Researcher: The target is a DNA primase/polymerase bifunctional N-terminal domain-containing protein: MDTQSREVNLDWIPASGFQLRKAGVQFDAVRVDDEDGRRLADLLERMTGGDPGPVVIEAYGRRSVYFLVPPGSTAHRPWPRGVIRLNSGPAHVSYIPVPALRGRTWPLSWRFPPVAADRFVHPLLLRNAACALLS

The starting binder is a 119-residue nanobody: EVQLVESGGGLVQPGGSLRLSCAASGFTDDDYFMSWVRQAPGKGLEWVSYITSKDGITNYADSVKGRFTISRDNSKNTLYLQMNSLRAEDTASYYCARDSGGTLTPMVWGQGTLVTVSS

Structure prediction before any mutation:
Amino acid sequence: MDTQSREVNLDWIPASGFQLRKAGVQFDAVRVDDEDGRRLADLLERMTGGDPGPVVIEAYGRRSVYFLVPPGSTAHRPWPRGVIRLNSGPAHVSYIPVPALRGRTWPLSWRFPPVAADRFVHPLLLRNAACALLS
Amino acid sequence: EVQLVESGGGLVQPGGSLRLSCAASGFTDDDYFMSWVRQAPGKGLEWVSYITSKDGITNYADSVKGRFTISRDNSKNTLYLQMNSLRAEDTASYYCARDSGGTLTPMVWGQGTLVTVSS
Repeated sequence: MDTQSREVNLDWIPASGFQLRKAGVQFDAVRVDDEDGRRLADLLERMTGGDPGPVVIEAYGRRSVYFLVPPGSTAHRPWPRGVIRLNSGPAHVSYIPVPALRGRTWPLSWRFPPVAADRFVHPLLLRNAACALLS
Repeated sequence: EVQLVESGGGLVQPGGSLRLSCAASGFTDDDYFMSWVRQAPGKGLEWVSYITSKDGITNYADSVKGRFTISRDNSKNTLYLQMNSLRAEDTASYYCARDSGGTLTPMVWGQGTLVTVSS
């Protein structure tokens, strides 16, 4: 590995600050607020041996945690209470806030940064973990 | 019932200024972000700026930093965006946006106000 920290140049990650990304294009998201979201991220880290996929944390307000999943992967199965699904369909559009990898990004940060353009949190694993933790 | 109503858009020359307003009503939360987002013709939504309701913390996208200023008038429940040194690439519909409960996921937004920067 080079000494510059591996920087992933993905077209959906903003160069600075944060930006909104339309759900249903490159990914959807699952949002879980506050300590439940943080505990879910920690559980997912353990279940995956340290590589759960990209997860964003918000430090203000609801202190939300966003799990980035493949597009379309949240639409057809039930999720436990306390989960907000950010997806898009014929009658609605959701947007997902995504921080840059570096610099000042408050209130957002990466709990687990993306490591590849098309590698996301595994939706079945996430759903199983959420059911175990939030039910 | 929550509502956000934007106004102040129009046609302006490059280098000019405009001040956008957003009247907010029906909100009961006291810990939230108020944001300006914009959508250029045929493009996706771009976040421009936010201000937090509790601490008054502001932030700006790099594309507008130094040219735009977000502010609030709490007595009028009104959000403002002062836009100076306007450029052709600032042409967009501008939306005031807010969520309930303090996330940057925009859940409520107004109908928008069009800003056109052209000679």

Where do they meet?

Modeller: The structures and binding changes are all computed, not measured. Numbering runs sequentially along each chain, without an antibody scheme.

The target offers a hydrophobic surface of F18, L20, Y95, P97, W106, P107 and L108, alongside the more polar R31, E58, Y60 and R62. The binder covers the hydrophobic part with framework L45, W47 and W109, CDR2 Y50 and I57, and CDR3 L104 and P106. Its F33 and T52 meet target Y60, and its CDR3 backbone hydrogen-bonds to target R62.

Researcher: Tell me whether I57→L with L104→W affects binding.

Modeller: It seems to: predicted binding weakens. In the starting design, our baseline, I57 rests on target W106, while L104 nestles among target F18, P97, P107 and L108. The variant cannot be placed reliably, so its contacts are unknown. Tryptophan may be too large for that space, though either substitution could be responsible.

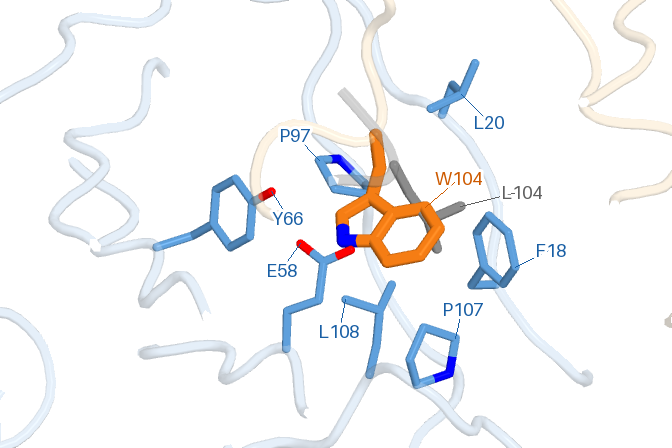
L104→W overlaid on the earlier pose, with the old side chain gray, the new one orange and target residues, including F18, P97, P107 and L108, blue. Here and below, any dashes link polar atoms that lie close in one sampled model; the discussion ignores those that don't recur across predictions.

Researcher: Describe the change in predicted affinity from F33→L, S100→E and G101→Y.

Modeller: Predicted affinity falls. F33 in CDR1 lies against target Y60 and P107, and the backbones of S100 and G101 hydrogen-bond to target R62. No dependable arrangement emerges for the variant. Losing the ring at 33 or crowding a compact stretch of CDR3 could each contribute.

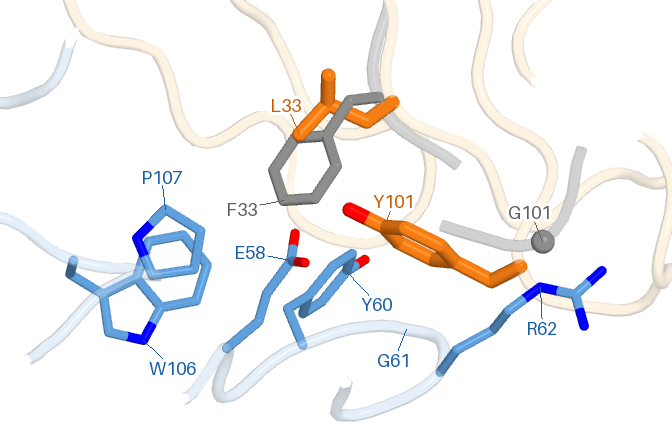
G101→Y and F33→L overlaid on the earlier pose, with target Y60, R62 and P107.

Researcher: Assuming a design with Y50→D, N59→Y and T103→A were built, would it beat the baseline?

Modeller: Probably not; it is predicted to fall far short. Binder Y50 contacts target F18 and P107 and hydrogen-bonds to the W106 backbone. Binder N59 grazes that tryptophan, and T103 leans on target R62. The new contacts are uncertain, but putting a charge where a ring covers hydrophobic surface is plausibly costly.

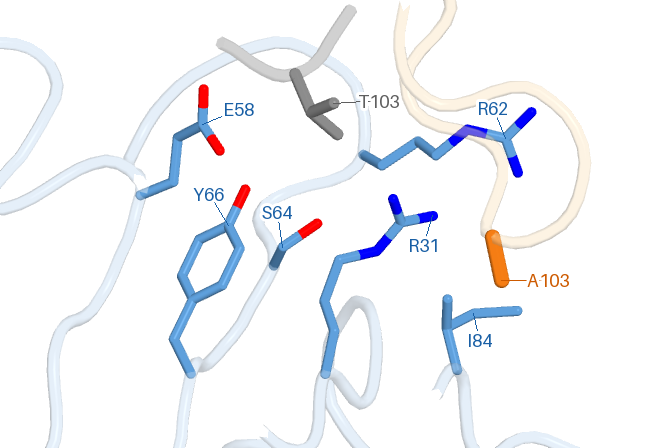
T103→A overlaid on the earlier pose, with target R31, E58 and R62.

Researcher: Is the design with N59→L and P106→F worse at binding than the baseline?

Modeller: Yes, it is predicted to be worse. N59 has only marginal contact with target W106, whereas binder P106 sits against target L20 and Y95. Phenylalanine might crowd them or reshape CDR3, but without a trustworthy pose that remains a guess.

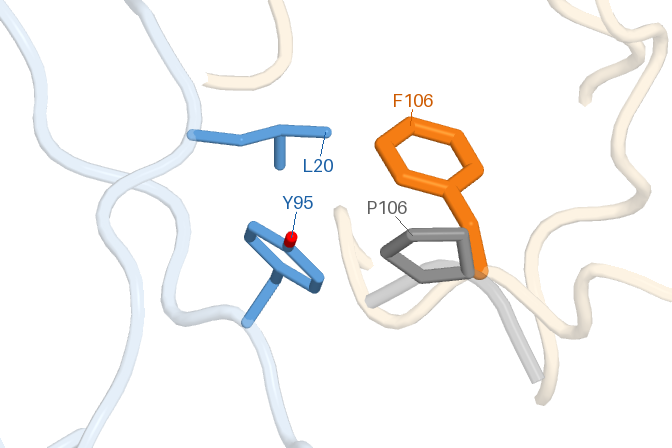
P106→F overlaid on the earlier pose, with target L20 and Y95.

Researcher: What do F33→Y, Y50→F and T105→S do to affinity?

Modeller: They raise predicted affinity greatly, and this design becomes the baseline. Binder Y33 keeps target Y60 and P107 and adds a hydrogen bond to E58, a natural partner for a hydroxyl. F50 retains target F18 and P107 and lies against W106. It loses the hydrogen bond to that residue's backbone, which binder N59 now supplies.

In CDR3, T105 hydrogen-bonds to target Y66 and touches L86. S105 instead bonds to the target's Y95 backbone, contacts P97 and engages R31 through its own backbone. The three substitutions arrive together, so none can take sole credit.

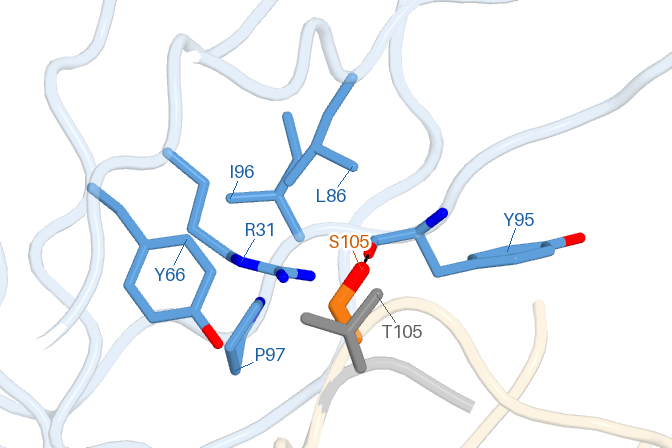
T105→S with target R31, Y66, L86, Y95 and P97.

Researcher: Tell me whether T103→K affects binding.

Modeller: It seems to: modelled binding weakens sharply. In this baseline, T103 of CDR3 lies against target R31. The variant has no settled placement, but a long, positive lysine beside that arginine suggests repulsion, crowding or both.

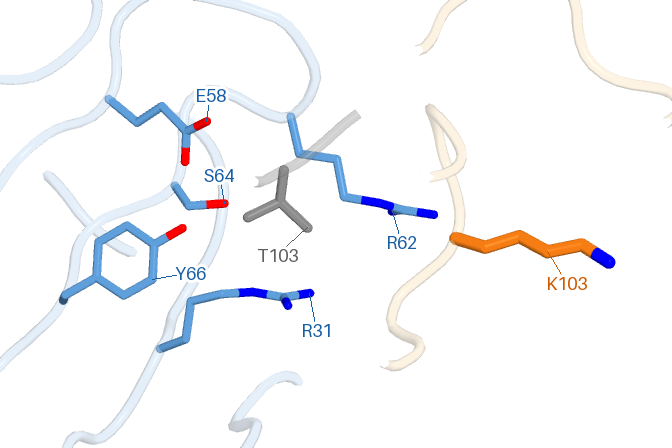
T103→K overlaid on the earlier pose, with target R31, E58 and R62.

Researcher: Describe the change in predicted affinity from F50→N with S105→R.

Modeller: Predicted affinity falls steeply. Asparagine removes the ring that covers target F18, W106 and P107. Arginine replaces a small serine fitted against target R31, Y95 and P97, bringing bulk and positive charge near another arginine. Either could hurt, and the resulting contacts cannot be trusted.

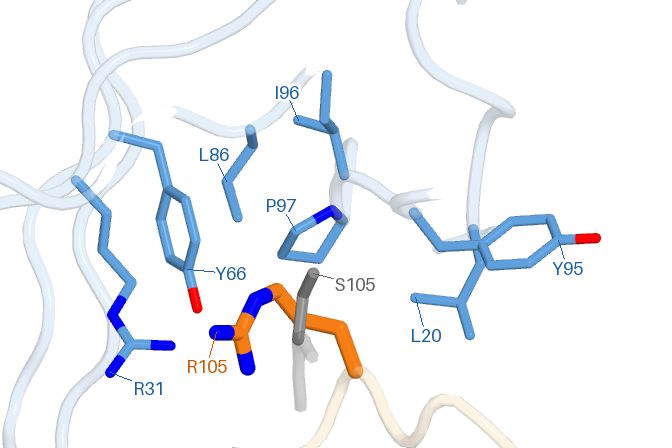
S105→R with target R31, Y66, Y95 and P97.

Researcher: If a design with T52→N, D55→G and G101→D were built, would it beat the baseline?

Modeller: Probably not; its expected binding is much weaker. In CDR2, T52 rests on target Y60 and D55 brushes it, while the G101 backbone in CDR3 bonds to target R62. Aspartate might seem a good partner for arginine, but both designs replacing G101 lose ground and lack a clear pose. The loop may need glycine's flexibility, although each carries other substitutions.

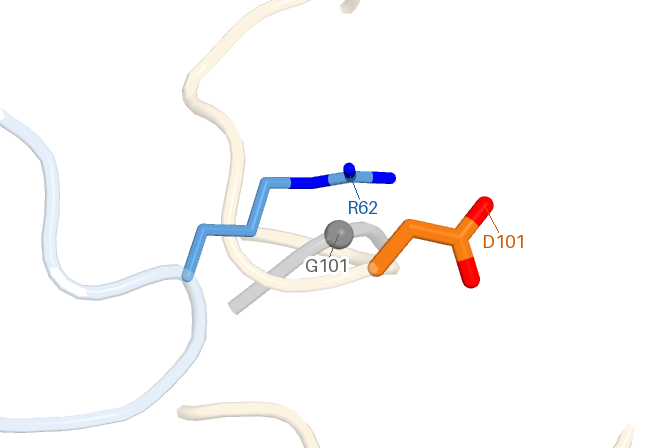
G101→D overlaid on the earlier pose, with target R62.

Researcher: Is the T103→G design worse at binding than the baseline?

Modeller: No, it is predicted to be better, and becomes the new baseline. Where threonine presses on target R31, glycine only skims R31 and E58. Elsewhere, binder Y32 gains contact with target Y60 and G61, binder D31 leaves Y60, and G102 loses a backbone hydrogen bond to target R62. Removing the side chain may let the loops settle more comfortably, which also fits the lysine result.

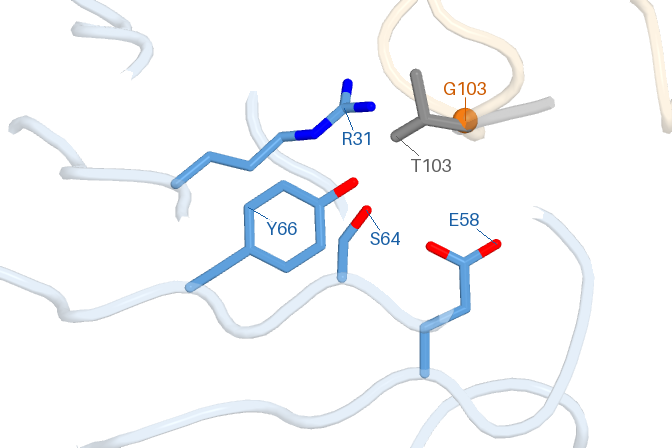
T103→G with target R31, E58, S64 and Y66.

Researcher: What do D30→R, F50→I and G102→D do to affinity?

Modeller: They lower it substantially in the prediction. D30 in CDR1 and G102 in CDR3 hardly reach target R62, while F50 is well engaged with target F18, W106 and P107. The variant's position is unresolved. Branched isoleucine may be a poor replacement for a flat ring, though losing a loop glycine could matter too.

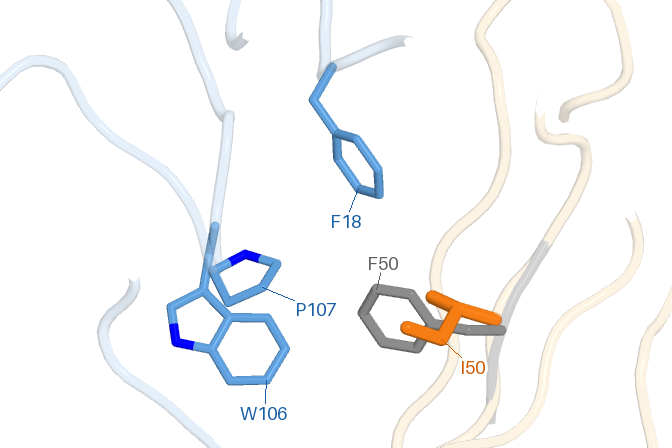
F50→I overlaid on the earlier pose, with target F18, W106 and P107.

Researcher: Tell me whether D30→Y affects binding.

Modeller: It doesn't appear to; predicted binding is about the same, so the baseline stays. Aspartate only grazes target R62, and tyrosine finds no lasting contact. A larger side chain at this edge apparently has little to hold.

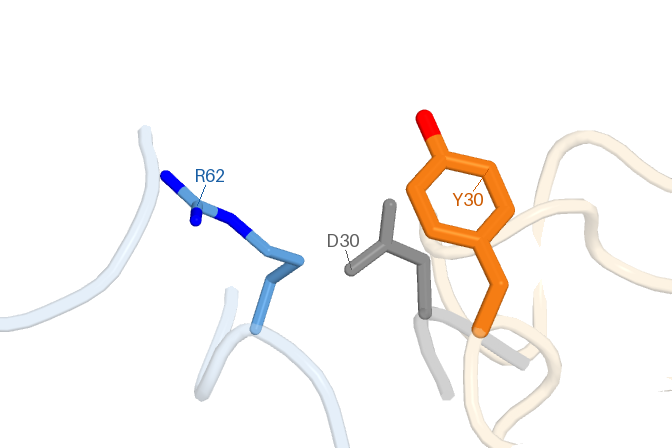
D30→Y with target R62.

Researcher: Describe the change in predicted affinity from T52→Q with S105→M.

Modeller: Predicted affinity drops a long way. Binder T52 contacts target Y60, and S105 hydrogen-bonds to the target's Y95 backbone. Both replacements are longer, and methionine has no hydroxyl. No reliable complex emerges, so I can only infer that at least one position prefers a short side chain.

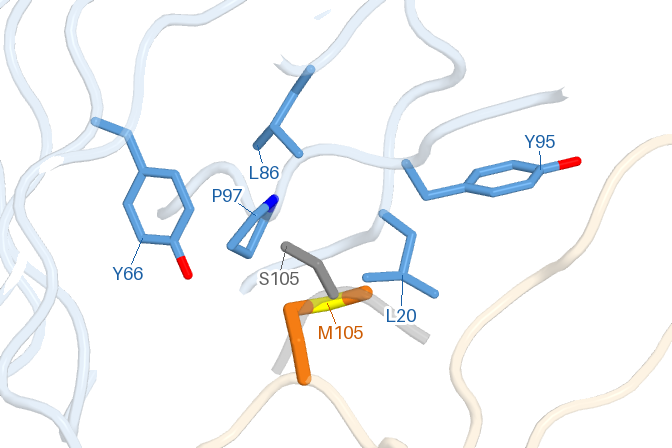
S105→M with target Y66, L86, Y95 and P97.

Researcher: Assuming the P106→I design were built, would it beat the baseline?

Modeller: Probably not; they are predicted to be even, and proline stays. Isoleucine keeps the contact with target L20 and adds a backbone hydrogen bond to Y95, plausibly through the amide hydrogen that proline lacks. Binder S105 and M107 gain contact with target L86, and D55 bonds to target Y60. However, S105 loses its bond to the Y95 backbone, so the changes may offset each other.

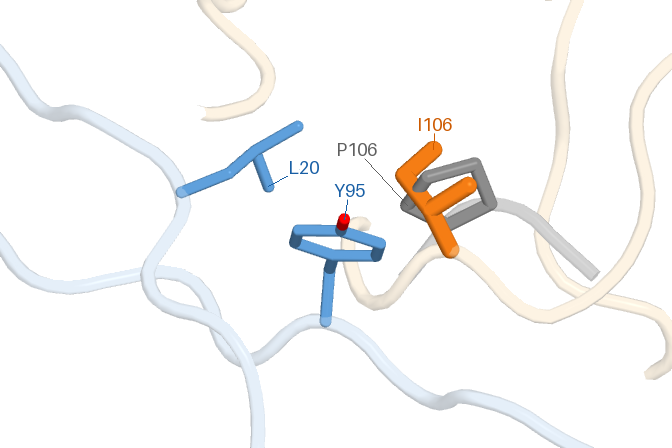
P106→I with target L20 and Y95.

Researcher: Is the design with D30→S and M107→S worse than the baseline?

Modeller: No, its predicted binding is better, and both substitutions carry forward. S30 just brushes target R62, as aspartate does, and binder position 107 in CDR3 has no persistent target contact before or after. Binder D55 gains a hydrogen bond to target Y60, but the substituted residues' own contacts don't explain the improvement.

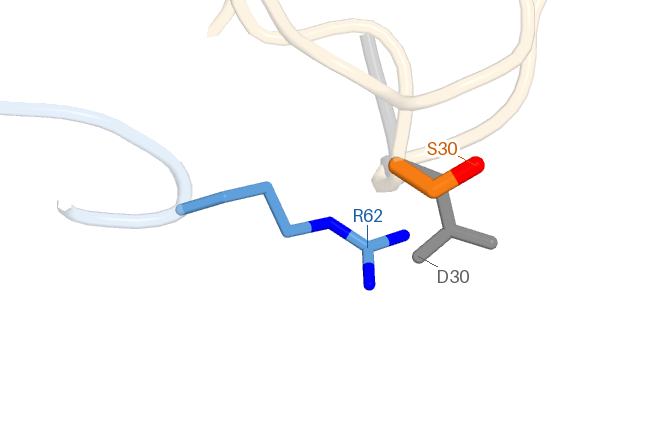
D30→S with target R62.

Researcher: What does L104→I do to affinity?

Modeller: Nothing meaningful; predicted affinity holds steady, and leucine stays. Isoleucine keeps target F18, P97 and P107 while trading L108 for E58. This hydrophobic spot seems to accept different branching at the same size.

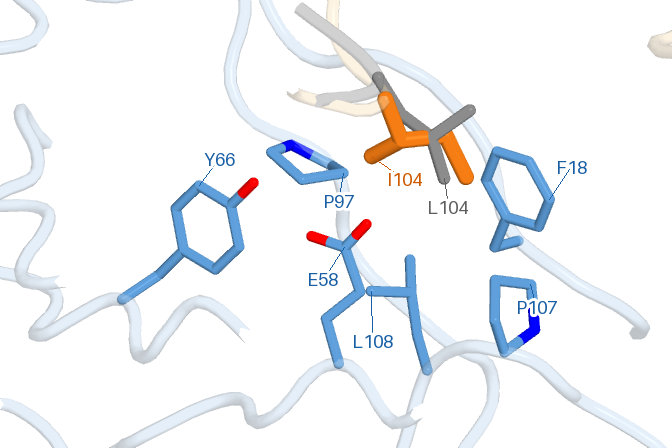
L104→I with target F18, E58, P97, P107 and L108.

Researcher: Tell me whether Y32→T affects binding.

Modeller: It doesn't appear to; modelled binding is comparable, so the baseline stands. Y32 in CDR1 lies along target G61 and R62, while threonine meets neighboring Y60. One contact with this target loop seems about as useful as the other.

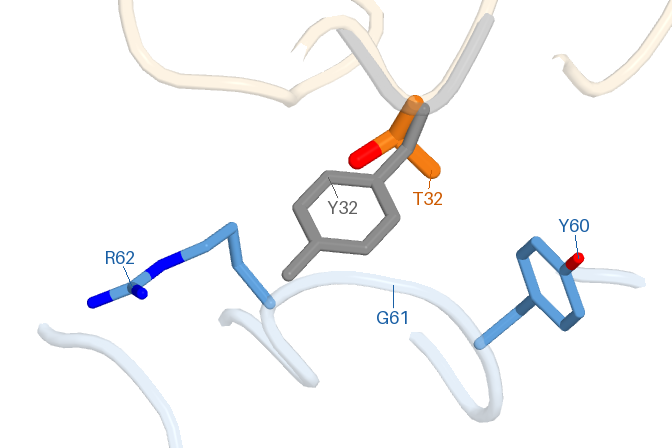
Y32→T with target Y60, G61 and R62.

Researcher: Which design comes out best overall?

Modeller: The one carrying D30→S, F33→Y, Y50→F, T103→G, T105→S and M107→S. It is predicted to bind far better than the start, with a confidently modelled interface. Its sequence is: EVQLVESGGGLVQPGGSLRLSCAASGFTDSDYYMSWVRQAPGKGLEWVSFITSKDGITNYADSVKGRFTISRDNSKNTLYLQMNSLRAEDTASYYCARDSGGGLSPSVWGQGTLVTVSS

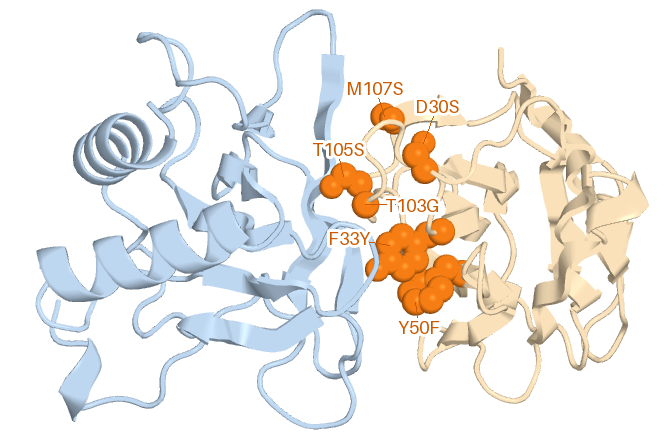
The whole final complex, with the target pale blue, the binder pale orange and side chains that differ from the start as orange spheres.

Researcher: What does this target want from a binder?

Modeller: The predictions favor a hydrophobic core of suitable size and shape. That means an aromatic ring at binder position 50 against target F18, W106 and P107, leucine or isoleucine at 104, and proline or isoleucine at 106 against target L20. Framework L45 and W47 extend this surface, though neither is varied.

Around it, the favored design makes polar pairs. Binder Y33 bonds to target E58, D55 to target Y60, and N59 and S105 to the target backbone at W106 and Y95, respectively. Target R31 takes a salt bridge from binder D99 and a hydrogen bond from the G101 backbone. Glycine is favored at binder position 103, while 30 and 32 allow some variety.

The predictions most directly disfavor lysine at 103. With less certainty, because those substitutions come in groups, they also argue against removing the ring at 50, replacing the glycines at 101 and 102, or putting long or bulky side chains at 52, 104 and 105.